A binder for this DNA-binding response regulator of the OmpR family, from Sphingomonadales, faces a surface of mixed chemistry. Flexible methionines and other nonpolar side chains lie beside acidic residues and a loop with accessible backbone groups. The problem is to cover the nonpolar area without leaving its polar neighbours stripped of water and unpaired.

Target sequence: MTFATSPARRSILIVEDEAMIAMMLEEFLETLGHQVRGVAATLTEARDRVRDGGFDLAILDCHLDGEEVWPIAEMLDRADIPFILSSGGAMDEVPAPFAGRPMLAKPYTIGTISDILAASGEK

Starting sequence of the 75-residue minibinder: PTERYRKALAKDEAKKAFLEAVFETTEEIKREHGPNAPITLAWKADLFKYYDEYVEAHKEMMAAKREDEEIRRNQ

A model of the two together, with the target as the first chain:
């Protein structure tokens, strides 16, 4: 056996209100060897999931069911949990505290997900 | 709005609607036959193929949208 050179299996929370998009993301993450802790489709579900914990990375859709995801981002920051932002459009609406966070453009590909997770995992 | 953008947006929306229908059918098949049944795996393979087609259509829509915004900004 060679070393376990990929022990950084992440436990990931997905915050996404479109079921098809969430399923595609879950399938890509699992194909890459990660675990999906859960999927939150609403702000209330996302809050509950963050309070419950059990994940070490979150992927947050910037537009969640017509609401803004930034309260969730604030909760994650307070809990010192890293997150990746997801956007389906122009990215000029991100508030200053979260400018410069890793950003994943929809629609995802397994390659773009792999790249951003590798960059985020360095820390 | 440019004709390129209007056409690209319509195609993006049509591809997404088709993909969502395939997704729903795939979920029904998974519930009936299980996640690892050959029919379920075949439908998932088709779903990923149509997802790739949607990705390409969406890239064109975003390019057309940027072009449209540049033209409107310069007016």
């Amino acid at each position: 056996m060679t070393f376990a050179t990929s022990p950084a299996r992440r436990s990931i929370l997905i915050v996404e209100d479109e079921a098809m998009i969430a399923m595609m993301l879950e399938e890509f993450l699992e194909t890459l060897g990660h675990q999906v802790r859960g999927v939150a489709a609403t702000l209330t579900e996302a809050r509950d999931r963050v309070r419950d914990g059990g994940f070490d990375l979150a992927i947050l859709d910037c537009h969640l069911d017509g609401e803004e995801v930034w309260p969730i981002a604030e909760m994650l920051d307070r809990a010192d949990i890293p997150f990746i932002l997801s956007s389906g459009g122009a990215m000029d609406e991100v508030p200053a505290p979260f400018a410069g966070r890793p950003m994943l453009a929809k629609p995802y590909t397994i390659g773009t997900i792999s790249d951003i997770l590798a960059a985020s995992g360095e820390k | 709005p440019t004709e390129r953008y209007r056409k690209a947006l319509a195609k993006d929306e049509a591809k997404k609607a088709f993909l969502e229908a395939v997704f729903e059918t795939t979920e029904e098949i998974k519930r009936e036959h299980g996640p690892n049944a050959p029919i379920t795996l075949a439908w998932k393979a088709d779903l990923f193929k149509y997802y790739d087609e949607y990705v390409e259509a969406h890239k064109e829509m975003m390019a057309a949208k940027r072009e449209d915004e540049e033209i409107r900004r310069n007016q």

Every structure and binding outcome described here is computed, and none is measured. The binder meets the target through helices 1 and 2. Each design is made from, and compared with, the best sequence up to that point, called the parent sequence.

## Design 1: Y51N

With Y51N, in helix 2, the design is predicted to bind better. The tyrosine lies against target M24, F28, P107 and Y108 and hydrogen-bonds to the Y108 backbone. Asparagine keeps only the hydrogen bond and the M24 contact, which suggests that a compact polar group serves here without the bulk of a ring. On helix 1, binder F23 trades target A19 for M24, and binder K30 gains a salt bridge to target E27, although the binder's own E27 also approaches that acid. Y51N is carried forward.

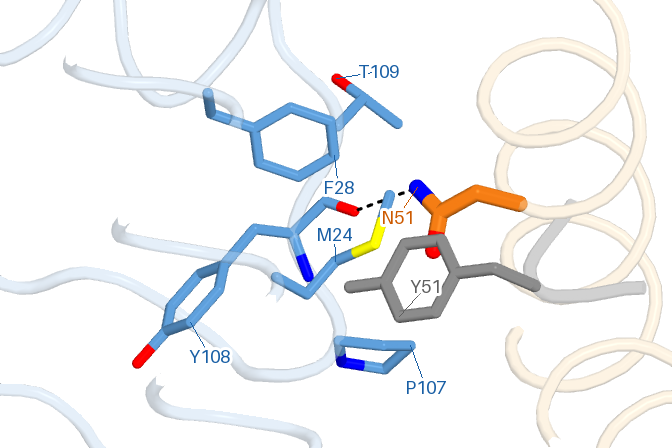
Y51N with target M24, F28, P107, Y108 and T109, showing the old side chain in gray, the new one in orange and the target in blue. Throughout, dashed lines are the polar contacts of just the one model drawn; the text goes by what most predictions agree on, which may be fewer bonds.

## Design 2: L47V/Y54M

Combining L47V and Y54M in helix 2 gives much lower predicted affinity. Binder position 47 still touches target M24, and position 54 still touches target P107, so the contacts do not explain the loss. Valine is shorter than leucine and less suited to a helix, and methionine offers proline no aromatic face, but neither change is isolated.

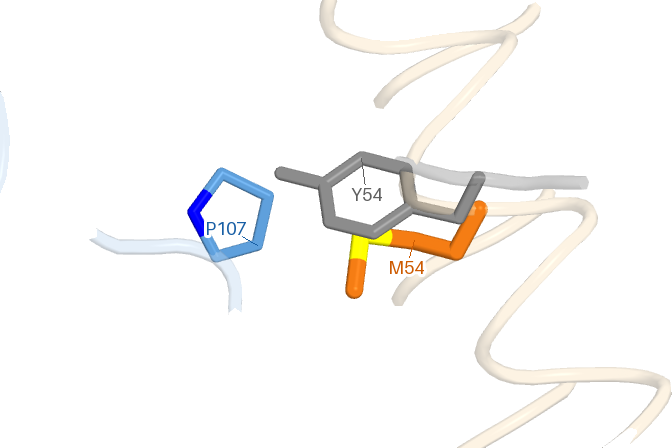
Y54M beside target P107.

## Design 3: F48W/N51D

The F48W/N51D design is predicted to bind far worse. In the parent sequence, F48 sits among target M24, E27, F28, T31 and I110, while binder N51 bonds to the loop backbone. The variant cannot be placed reliably on the target. Tryptophan may be too large, or aspartate may be a poor substitute because it adds charge and lacks the amide's hydrogen-bond donor.

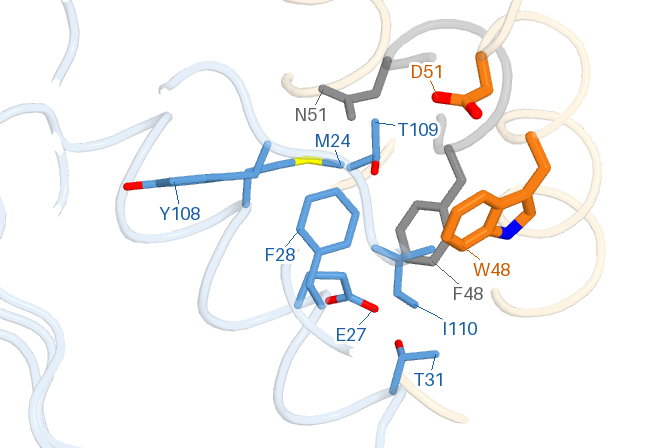
F48W/N51D laid onto the parent sequence's pose, with target M24, E27, F28, T31, Y108, T109 and I110.

## Design 4: E24L

E24L, in helix 1, leaves predicted affinity essentially unchanged. Neither glutamate nor leucine makes a persistent contact with the target in this setting, which probably accounts for the indifference. The change is not retained.

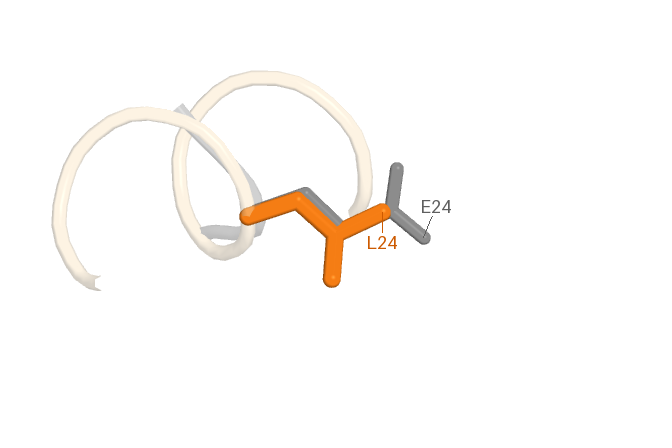
E24L, with no target residue near enough to be drawn.

## Design 5: K44L/L47Y

Under K44L/L47Y, both in helix 2, the modelled interface deteriorates sharply. Binder K44 ordinarily forms a salt bridge with target E27 and a hydrogen bond with T31, and binder L47 rests on target M24. No dependable binding geometry emerges for the variant. Leucine can make neither of the lysine's polar interactions, and tyrosine may crowd position 47, so either change could be responsible.

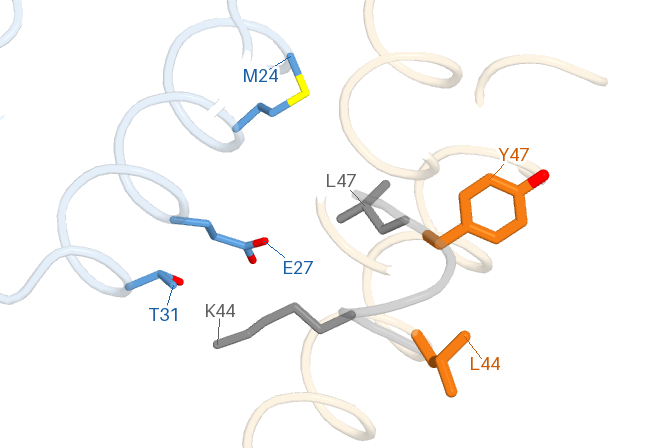
K44L/L47Y with target M24, E27 and T31.

## Design 6: F23L

Predicted affinity is higher with F23L, in helix 1. Leucine meets the same target residues as phenylalanine, M20, M23 and M24, so the contacts alone give no reason for the gain. A smaller aliphatic side chain may settle more easily among these methionines than a rigid ring. F23L joins Y51N in the parent sequence.

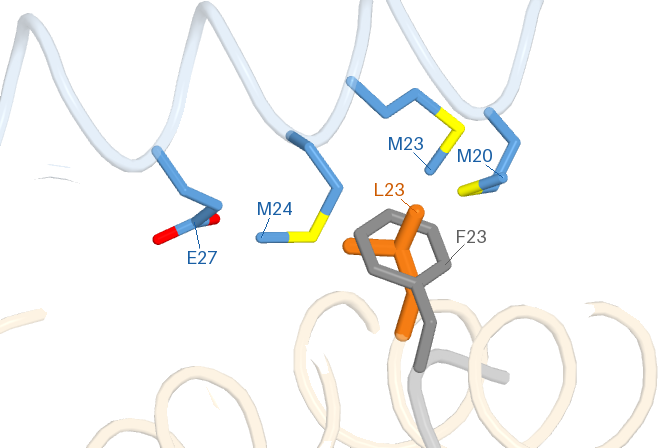
F23L with target M20, M23, M24 and E27.

## Design 7: N51I

N51I yields a design predicted to bind much worse. Isoleucine touches target M24 and F28, but its side chain cannot hydrogen-bond to the Y108 backbone. Binder L47 and F48 also lose target M24, while L47 picks up target E27 and binder K59 reaches target P107. The asparagine's bond may therefore help to hold helix 2 in position.

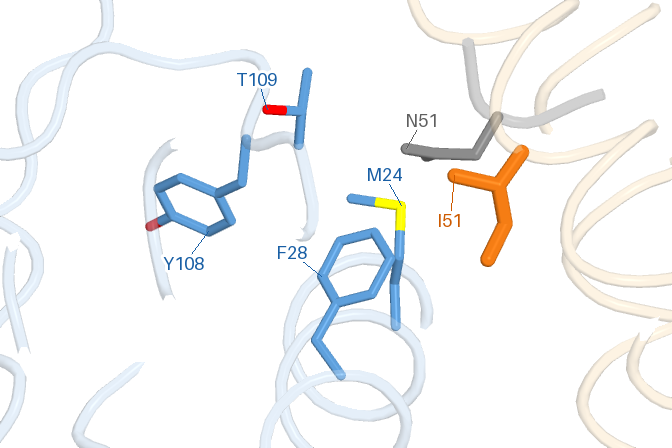
N51I with target M24, F28, Y108 and T109.

## Design 8: N51Y

When N51Y restores the starting residue, predicted affinity is far lower. Tyrosine preserves the backbone hydrogen bond and contacts target M24, F28 and Y108. However, binder F48, Y54 and V55 lose their respective contacts with target I110, P107 and T109. The hydrogen bond alone seems insufficient, and the side chain that makes it probably must also be small enough to let its neighbours reach the target.

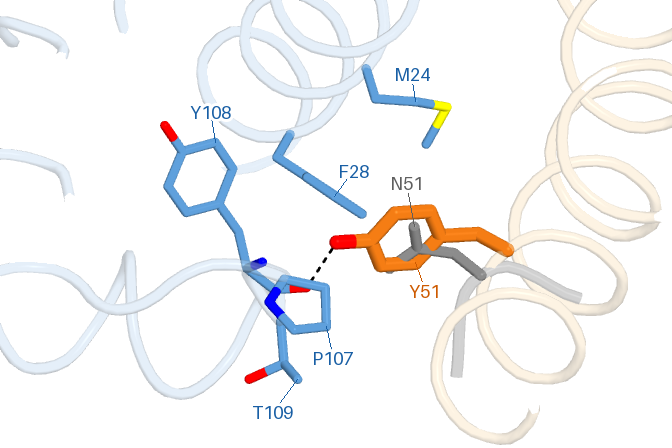
N51Y with target M24, F28, P107, Y108 and T109.

## Design 9: L19Q/E24L

With L19Q/E24L in helix 1, the modelled interface improves. Binder position 19 gives up target M20 and only grazes M24, whereas the new binder L24 lies against target M20 and M23. Binder K16 loses both its contact with target M20 and its salt bridge to E18. Coverage of the methionines thus appears to move along the helix. E24L alone has no effect in design 4, but that sequence also lacks F23L, so the gain cannot be assigned to either change. Both are carried forward.

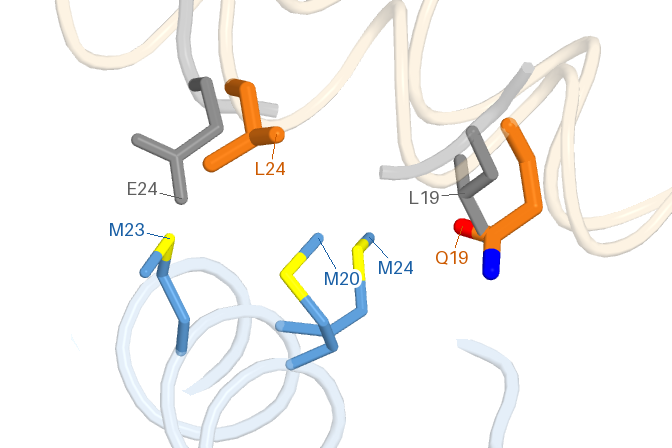
L19Q/E24L with target M20, M23 and M24.

## Design 10: K44Y/F48Y

Introducing two tyrosines, K44Y/F48Y, makes predicted affinity much lower. The placement of the binder becomes too uncertain for new contacts to be read. One change removes the charge that pairs with target E27, and the other adds a hydroxyl to a ring in largely nonpolar surroundings. Both are plausible costs, and this design does not separate them.

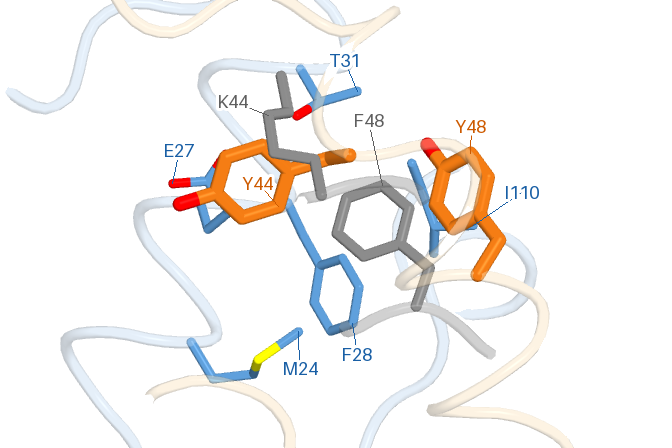
K44Y/F48Y laid onto the parent sequence's pose, with target M24, E27, F28, T31 and I110.

## Design 11: K30Y

The design carrying K30Y, in helix 1, is predicted to bind far worse. Lysine forms salt bridges with target E27 and E30. Tyrosine touches and hydrogen-bonds to target E27 but replaces neither ion pair, and binder L24 loses target M23. Although binder E27 no longer lies close to its like-charged counterpart, that relief apparently does not make up for the missing positive charge.

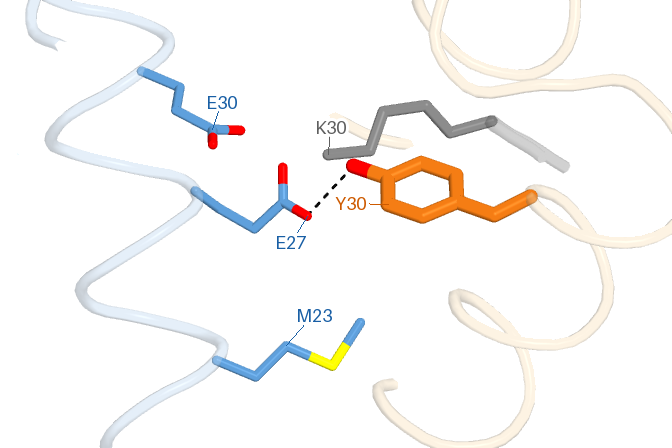
K30Y with target M23, E27 and E30.

## Design 12: L47W

The modelled interface deteriorates greatly with L47W. Leucine contacts only target M24, while tryptophan extends to E27 and F28 as well. At the same time, binder F48 loses target M24 and E27, and binder N51 loses target M24. The large ring seems to gain its contacts by displacing its neighbours.

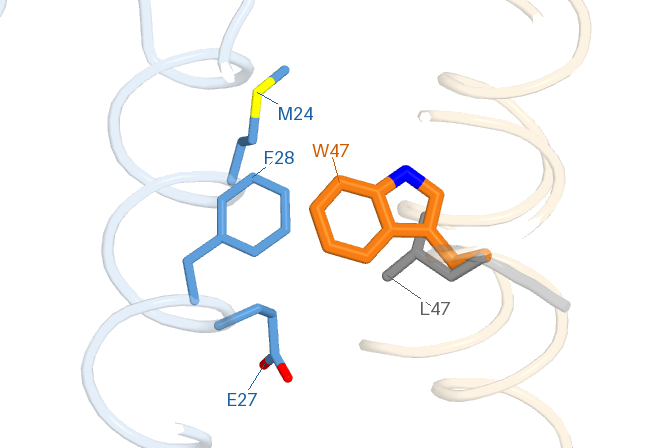
L47W with target M24, E27 and F28.

## Design 13: K44Q

For K44Q, predicted affinity is lower. Glutamine hydrogen-bonds to target E27, which binder L47 now also touches, but the salt bridge and the bond to target T31 are gone. This single change suggests that a neutral amide only partly replaces the charge and reach of lysine.

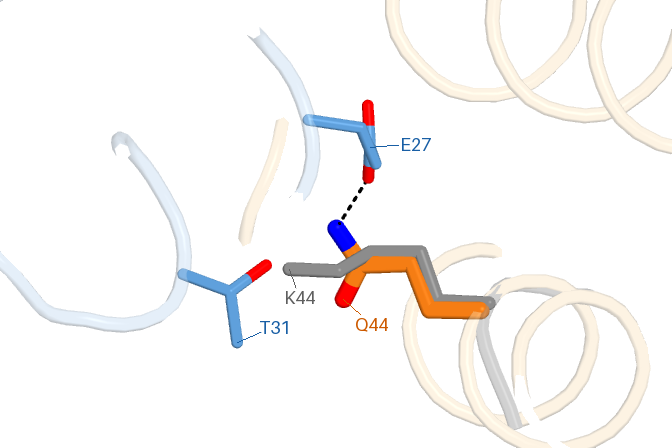
K44Q with target E27 and T31.

## Design 14: H58N

After H58N, in helix 2, the design is predicted to bind about as well as before. Both side chains rest against target P107, so this contact does not appear to need the histidine ring. The parent sequence keeps H58.

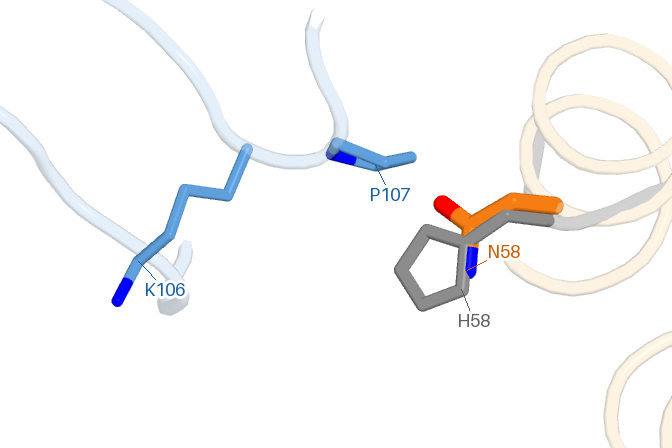
H58N with target K106 and P107.

## Design 15: L47I

Exchanging leucine for its isomer, L47I, gives far lower predicted affinity. Isoleucine loses target M24 and only brushes target E27. Binder Q19 and N51 gain contacts with target M24 and F28 respectively, but binder L24 loses target M23, K30 its salt bridge to target E30, and K44 its bond to target T31. Since the two side chains match in size, shape is the likely cause: branching next to the backbone may alter how the helices sit on the target.

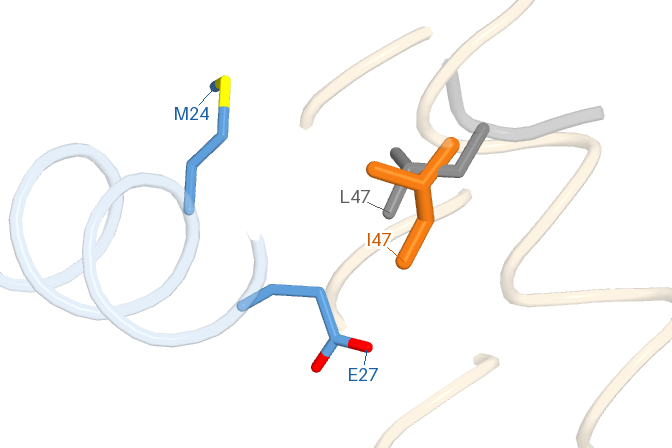
L47I with target M24 and E27.

## Design 16: F48R

With F48R, the design is predicted to bind worse. Of the target residues that surround the phenylalanine, arginine retains only I110. Binder K44 also loses its bond to target T31, and binder N51 shifts from target M24 to F28. Arginine forms no salt bridge with nearby target E27, and its flexible, charged chain probably fills this site less well than the ring.

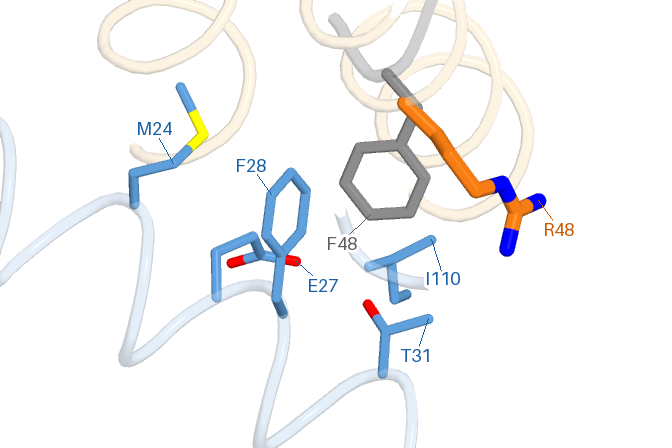
F48R with target M24, E27, F28, T31 and I110.

## The resulting sequence and its interface

The best sequence overall is design 9, which carries L19Q/F23L/E24L/Y51N. It is predicted to bind far better than the start, and its interface is modelled with confidence.

Final sequence: PTERYRKALAKDEAKKAFQEAVLLTTEEIKREHGPNAPITLAWKADLFKYNDEYVEAHKEMMAAKREDEEIRRNQ

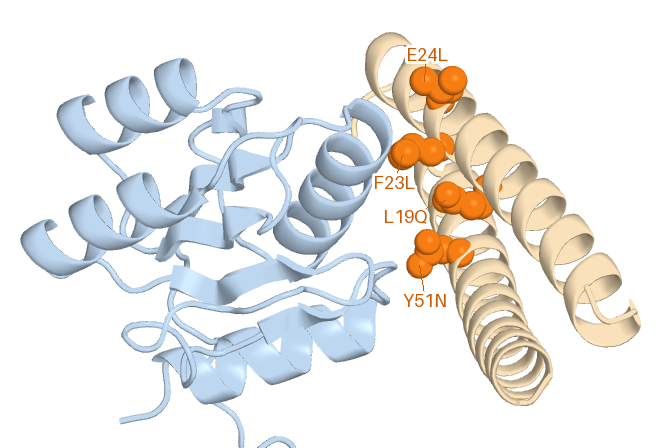
The whole final complex, with the target in pale blue, the binder in pale orange and the side chains that differ from the start as orange spheres.

The predictions favor a nonpolar centre of closely matched shape. Leucines at binder positions 23, 24 and 47 together cover target M20, M23 and M24, and a phenylalanine at position 48 reaches from M24 to F28 and I110. Beside this centre, they favor lysines at binder positions 30 and 44 to pair with the acidic patch of target E27 and E30. At position 51 the preference is for a small, neutral amide that hydrogen-bonds to the backbone of target Y108. Binder Y54, V55 and H58 complete the interface over target P107, where position 58 also tolerates asparagine.

The changes to avoid, on these predictions, are removing the charge at binder position 30 or 44, placing a large ring or a β-branched residue at 47 or 51, and putting arginine at 48. A side chain that touches more of this target can still lower predicted affinity, apparently when its neighbours lose their own contacts in exchange.